Substitutions in a minibinder against a Cnuella takakiae response regulator

The target is a two-component response regulator of unclassified family from Cnuella takakiae, or possibly one domain of it.

Target sequence: MTANKNFIVLWAEDSEEDKLQIRKAFNRLSEQARLVEVGSGVEALAFMMESSYSNEVPSLVVLDMNMPLLDGRDTLKAIRNNPRFNHIPIFFYSSTTSHIDNFLSTMLGAPLVKKALDGKDCLLAVQQLLGNATSVHKG

Starting binder sequence: MKLFRKYAKRYERRVLNLIENKLKNITDESDVEEFIEELKEARRDFVEEFRKELEENGKSPEKIERRVSMMKEVIEVIIEILEEALEEKLKNQ

Every structure and every effect on binding described here is predicted by computation, not measured.

1. What does F4Y, which adds a hydroxyl to a ring in the binder's first helix, do? Prediction: It is expected to hurt binding. Phe4 rests against the target's Ala46, Met49 and Glu50, whereas with Tyr4 the binder cannot be placed reliably. This helical patch may have little tolerance for a polar tip on the ring.

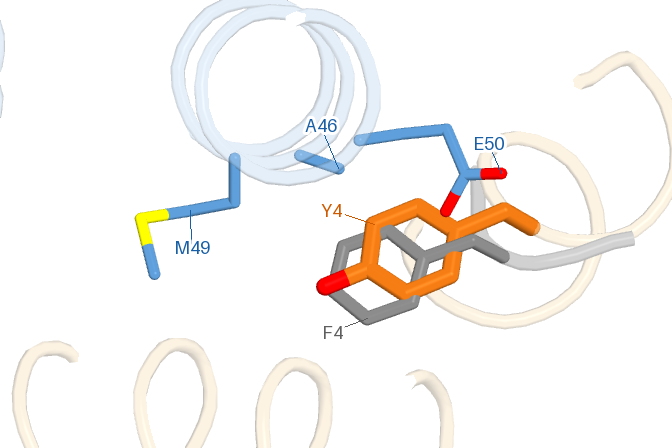
F4Y beside target Ala46, Met49 and Glu50, with the old side chain gray, the new one orange and target residues blue. Dashes in these pictures mark polar contacts in a single prediction; some don't hold up in repeat predictions, and the text doesn't count them.

2. How does F4L, a smaller nonpolar side chain at the same position, compare? Prediction: It comes out behind the parent sequence. No dependable binding arrangement emerges, which suggests that hydrophobicity alone cannot replace the flat ring against target Ala46, Met49 and Glu50.

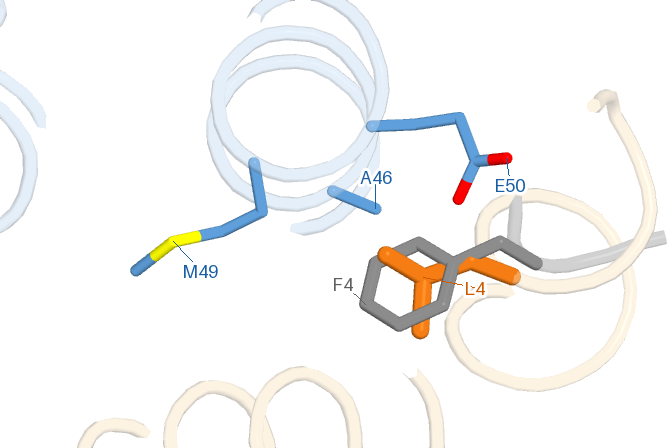
F4L with target Ala46, Met49 and Glu50.

3. What follows from M70L in the binder's third helix? Prediction: Binding is about unchanged, and Met70 stays. Methionine touches target Met49, Glu50 and Tyr53, while the shorter leucine reaches only Met49. Binder Lys2, Phe4 and Arg5 also lose some packing, but binder Met1 settles against target Phe47 and Glu50, perhaps compensating.

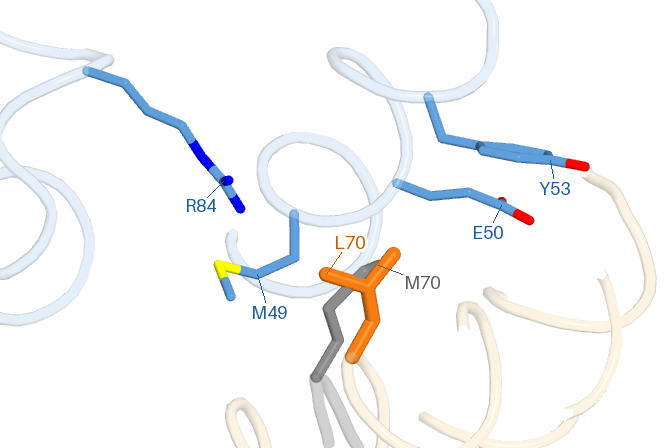
M70L with target Met49, Glu50, Tyr53 and Arg84.

4. What happens when E12S puts a short, neutral side chain in the first helix? Prediction: The substitution diminishes binding. Glu12 hydrogen-bonds to target Ser40 and lies against Val42 and Leu69. Serine is probably too short to do both, though the modelled complex is too uncertain to show this.

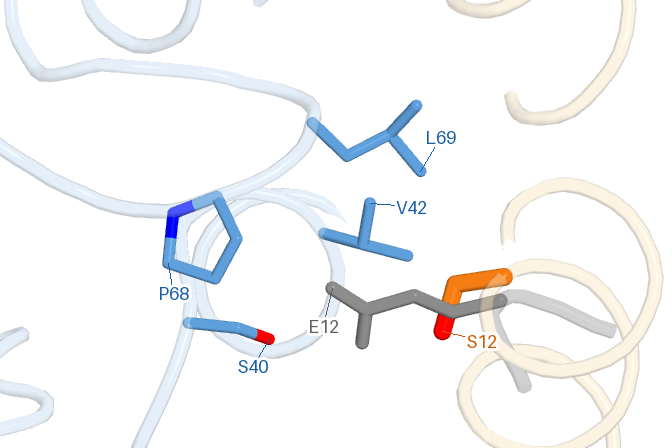
E12S with target Ser40, Val42, Pro68 and Leu69.

5. How does E73K, a charge reversal in the third helix, fare? Prediction: It is a loss. Glu73 leans on target Met49, and the lysine variant has no trustworthy placement. Charge may matter, but that packing contact does not explain the result.

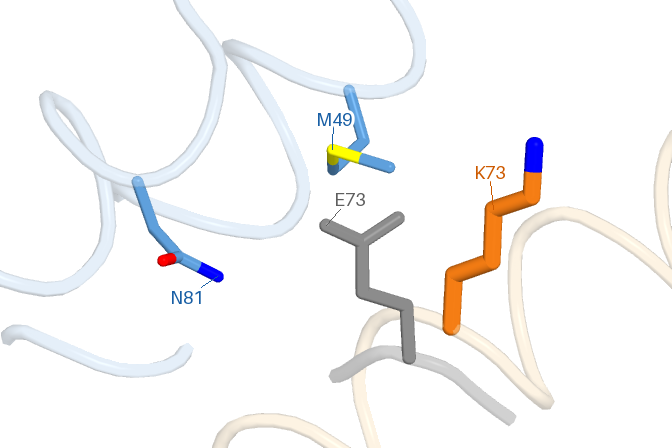
E73K with target Met49 and Asn81.

6. What is the effect of K2S, in the loop at the binder's amino terminus? Prediction: It boosts binding greatly and joins the parent sequence. Lys2 simply rests against target Glu50, whereas Ser2 hydrogen-bonds to it. A short hydroxyl-bearing residue may secure this end at less cost in mobility than a long lysine. The gain comes even though binder Glu12 now sits near the similarly charged target Glu43.

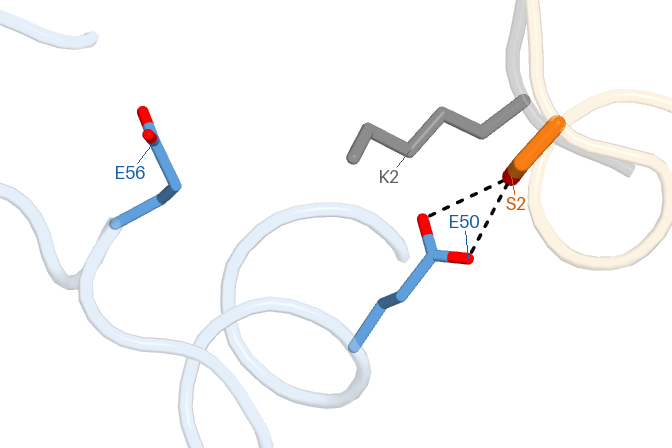
K2S with target Glu50 and Glu56.

7. What does E12Q, which keeps the side chain's length and removes its charge, do? Prediction: It falls behind the new parent sequence. Gln12 retains the hydrogen bond to target Ser40 and the packing against Val42 and Leu69, and the like-charge pairing with Glu43 disappears. These contacts leave the loss unexplained: removing an apparent repulsion need not help.

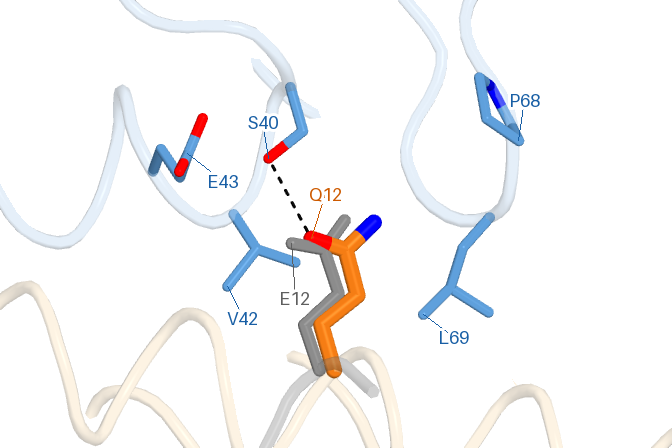
E12Q with target Ser40, Val42, Glu43 and Leu69.

8. How does binding respond to R66E, which turns a positive residue of the third helix negative? Prediction: It holds roughly level, so Arg66 remains. Either side chain lies against target Tyr53, suggesting that this contact depends little on charge. Binder Arg67 gains a salt bridge to target Glu50, without evident net benefit.

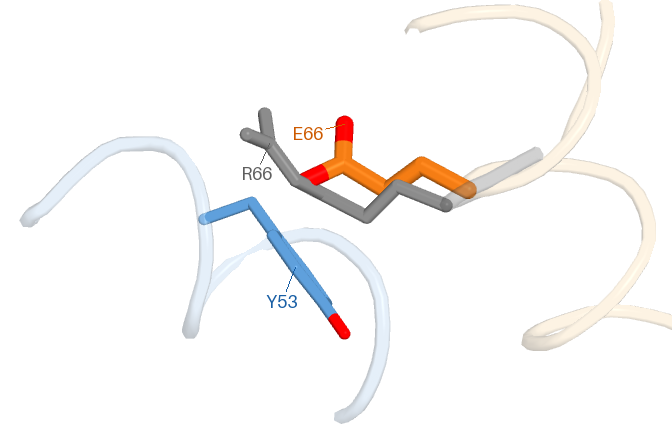
R66E with target Tyr53.

9. What comes of placing an aromatic ring in the first helix with E12F? Prediction: A large loss of binding is expected. Phe12 still meets target Val42 and Leu69 and carries no charge near Glu43, but the hydrogen bond to Ser40 is gone. That and the added bulk may contribute. The bond cannot be all that matters here, since glutamine keeps it and still trails glutamate.

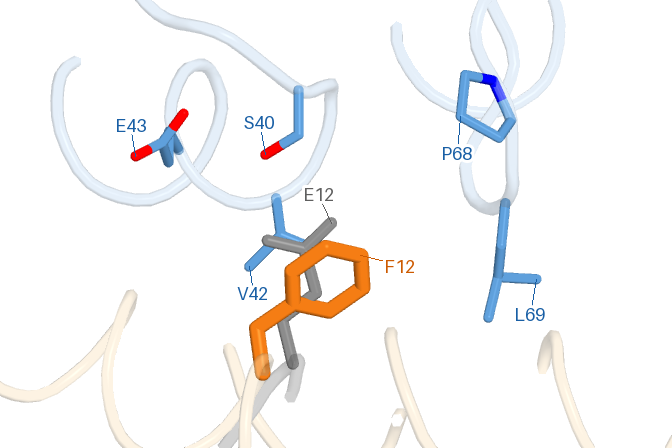
E12F with target Ser40, Val42, Glu43 and Leu69.

10. What if E84D shortens an acidic side chain in the third helix? Prediction: It makes little difference and is not kept. Glu84 only grazes target Lys77, and Asp84 has no lasting contact with the target, so there seems to be little to lose.

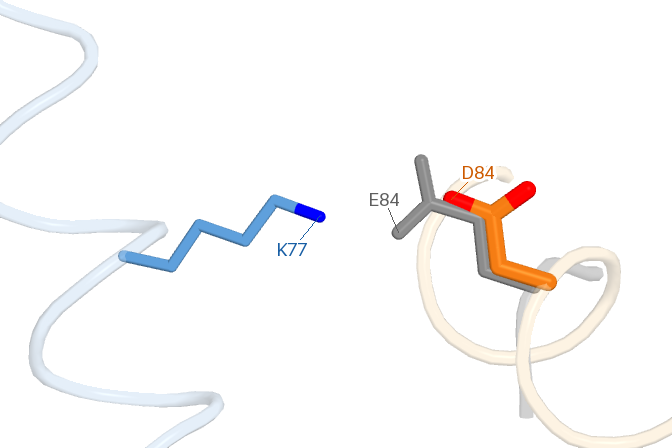
E84D with target Lys77.

11. How does the larger ring of F4W fare in the first helix? Prediction: It comes out far behind. Phe4 fits against target Ala46, Met49 and Glu50, but tryptophan yields no reliable complex. Together with tyrosine and leucine, this points to a patch that suits phenylalanine's particular size and shape.

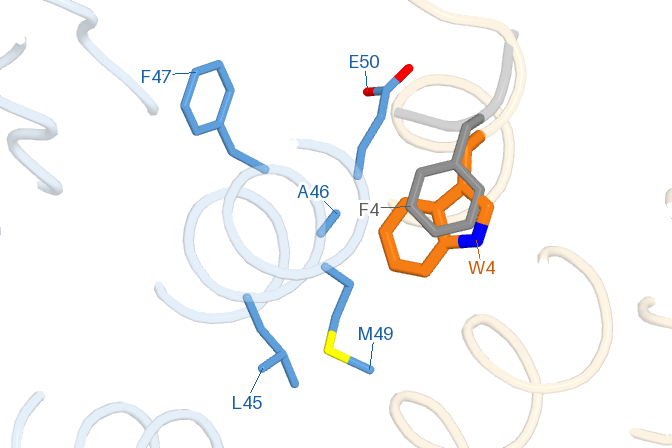
F4W with target Leu45, Ala46, Phe47, Met49 and Glu50.

12. What does A85K, a long positive side chain late in the third helix, do? Prediction: It is expected to help, and the parent sequence now carries it along with K2S. Ala85 has no persistent contact with the target. Lys85 lies against target Asp74, forms a salt bridge with it and hydrogen-bonds to the backbone of Leu69. Its reach and charge probably extend the interface to polar groups that alanine cannot engage.

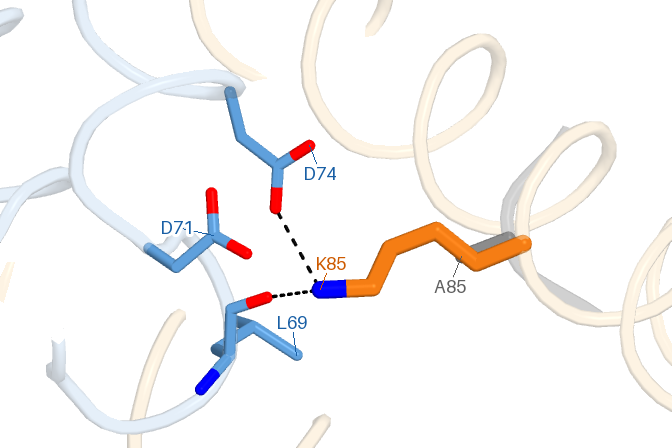
A85K with target Leu69, Asp71 and Asp74.

13. What results from I75F, which enlarges a nonpolar residue in the third helix? Prediction: Binding stays much the same, and Ile75 is retained. Neither side chain makes sustained contact with the target, which likely accounts for the indifference.

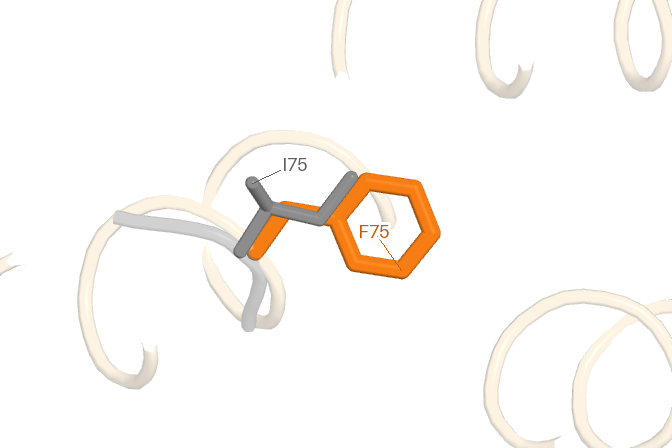
I75F, with no target residue near enough to draw.

14. How does the neutral amide of R66Q compare with arginine? Prediction: The two are about even, leaving the parent sequence as it is. Gln66 touches target Tyr53, as arginine and glutamate do. The aliphatic stretch common to all three may be enough to meet that ring.

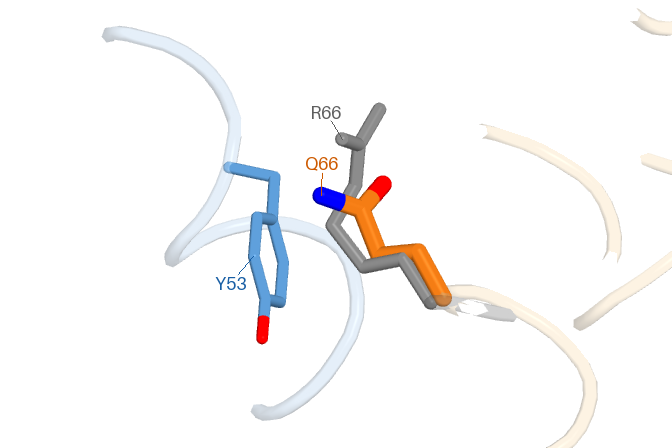
R66Q with target Tyr53.

15. What happens when R5I brings a branched nonpolar residue into the first helix? Prediction: There is no clear gain or loss, and Arg5 stays. Arginine contacts target Phe47, while isoleucine also reaches Glu43 and Ala46. Meanwhile binder Phe4 loses touch with target Met49, so the changes may cancel.

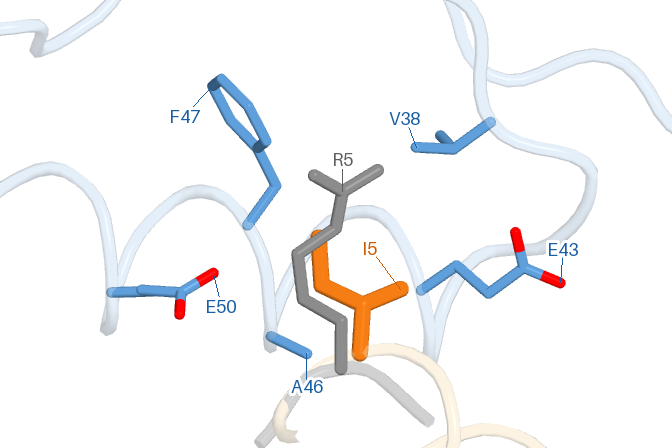
R5I with target Val38, Glu43, Ala46, Phe47 and Glu50.

16. What does E84D do now that binder Lys85 is its neighbor? Prediction: Binding is again essentially unchanged, and the substitution is dropped. In this parent sequence Glu84 forms a salt bridge with target Lys77, and Asp84 preserves it. Either acid appears adequate.

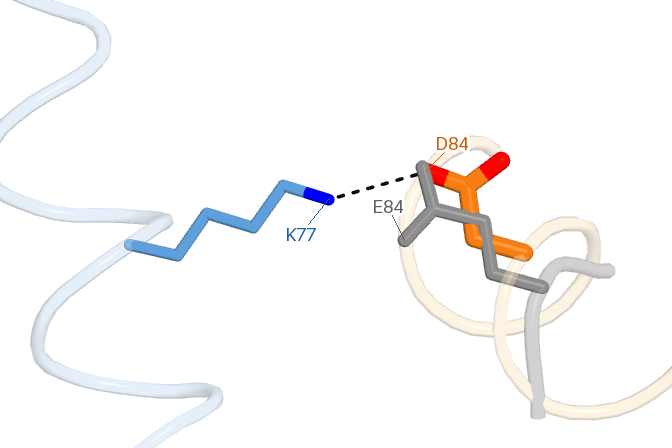
E84D with target Lys77.

The best design carries K2S and A85K. It comes out far ahead of the starting binder in the prediction, and its interface is modelled with confidence.

Final binder sequence: MSLFRKYAKRYERRVLNLIENKLKNITDESDVEEFIEELKEARRDFVEEFRKELEENGKSPEKIERRVSMMKEVIEVIIEILEEKLEEKLKNQ

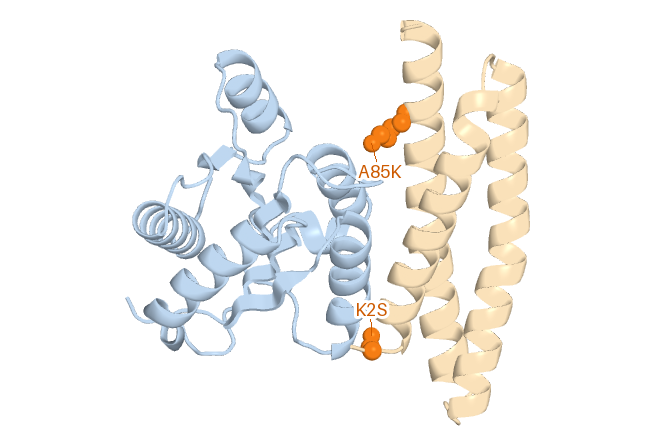
The final complex, with the target pale blue, the binder pale orange and the side chains changed by K2S and A85K as orange spheres.

The predictions favor a binder that lays two helices across a largely nonpolar surface. In the first helix, position 4 prefers phenylalanine against target Ala46, Met49 and Glu50, and position 12 prefers glutamate against target Ser40, Val42 and Leu69. Binder Val15, Leu16 and Leu82 also cover target Leu69, while binder Val74, Val77, Ile78 and Ile81 meet a surface including target Val42, Leu45, Met49, Leu70 and Ala78. These aliphatic binder residues are not varied, so their importance is inferred from contacts alone.

Around that core, the predictions favor well-matched polar partners: serine at binder position 2 for target Glu50, and lysine at position 85 for target Asp74 and the Leu69 backbone. Binder positions 5, 66, 70, 75 and 84 tolerate the substitutions tried, with no clear predicted gain. The choices to avoid in the binder, all expected to hurt binding, are lysine in place of Glu73; tyrosine, leucine and especially tryptophan at position 4; and serine, glutamine and especially phenylalanine at position 12.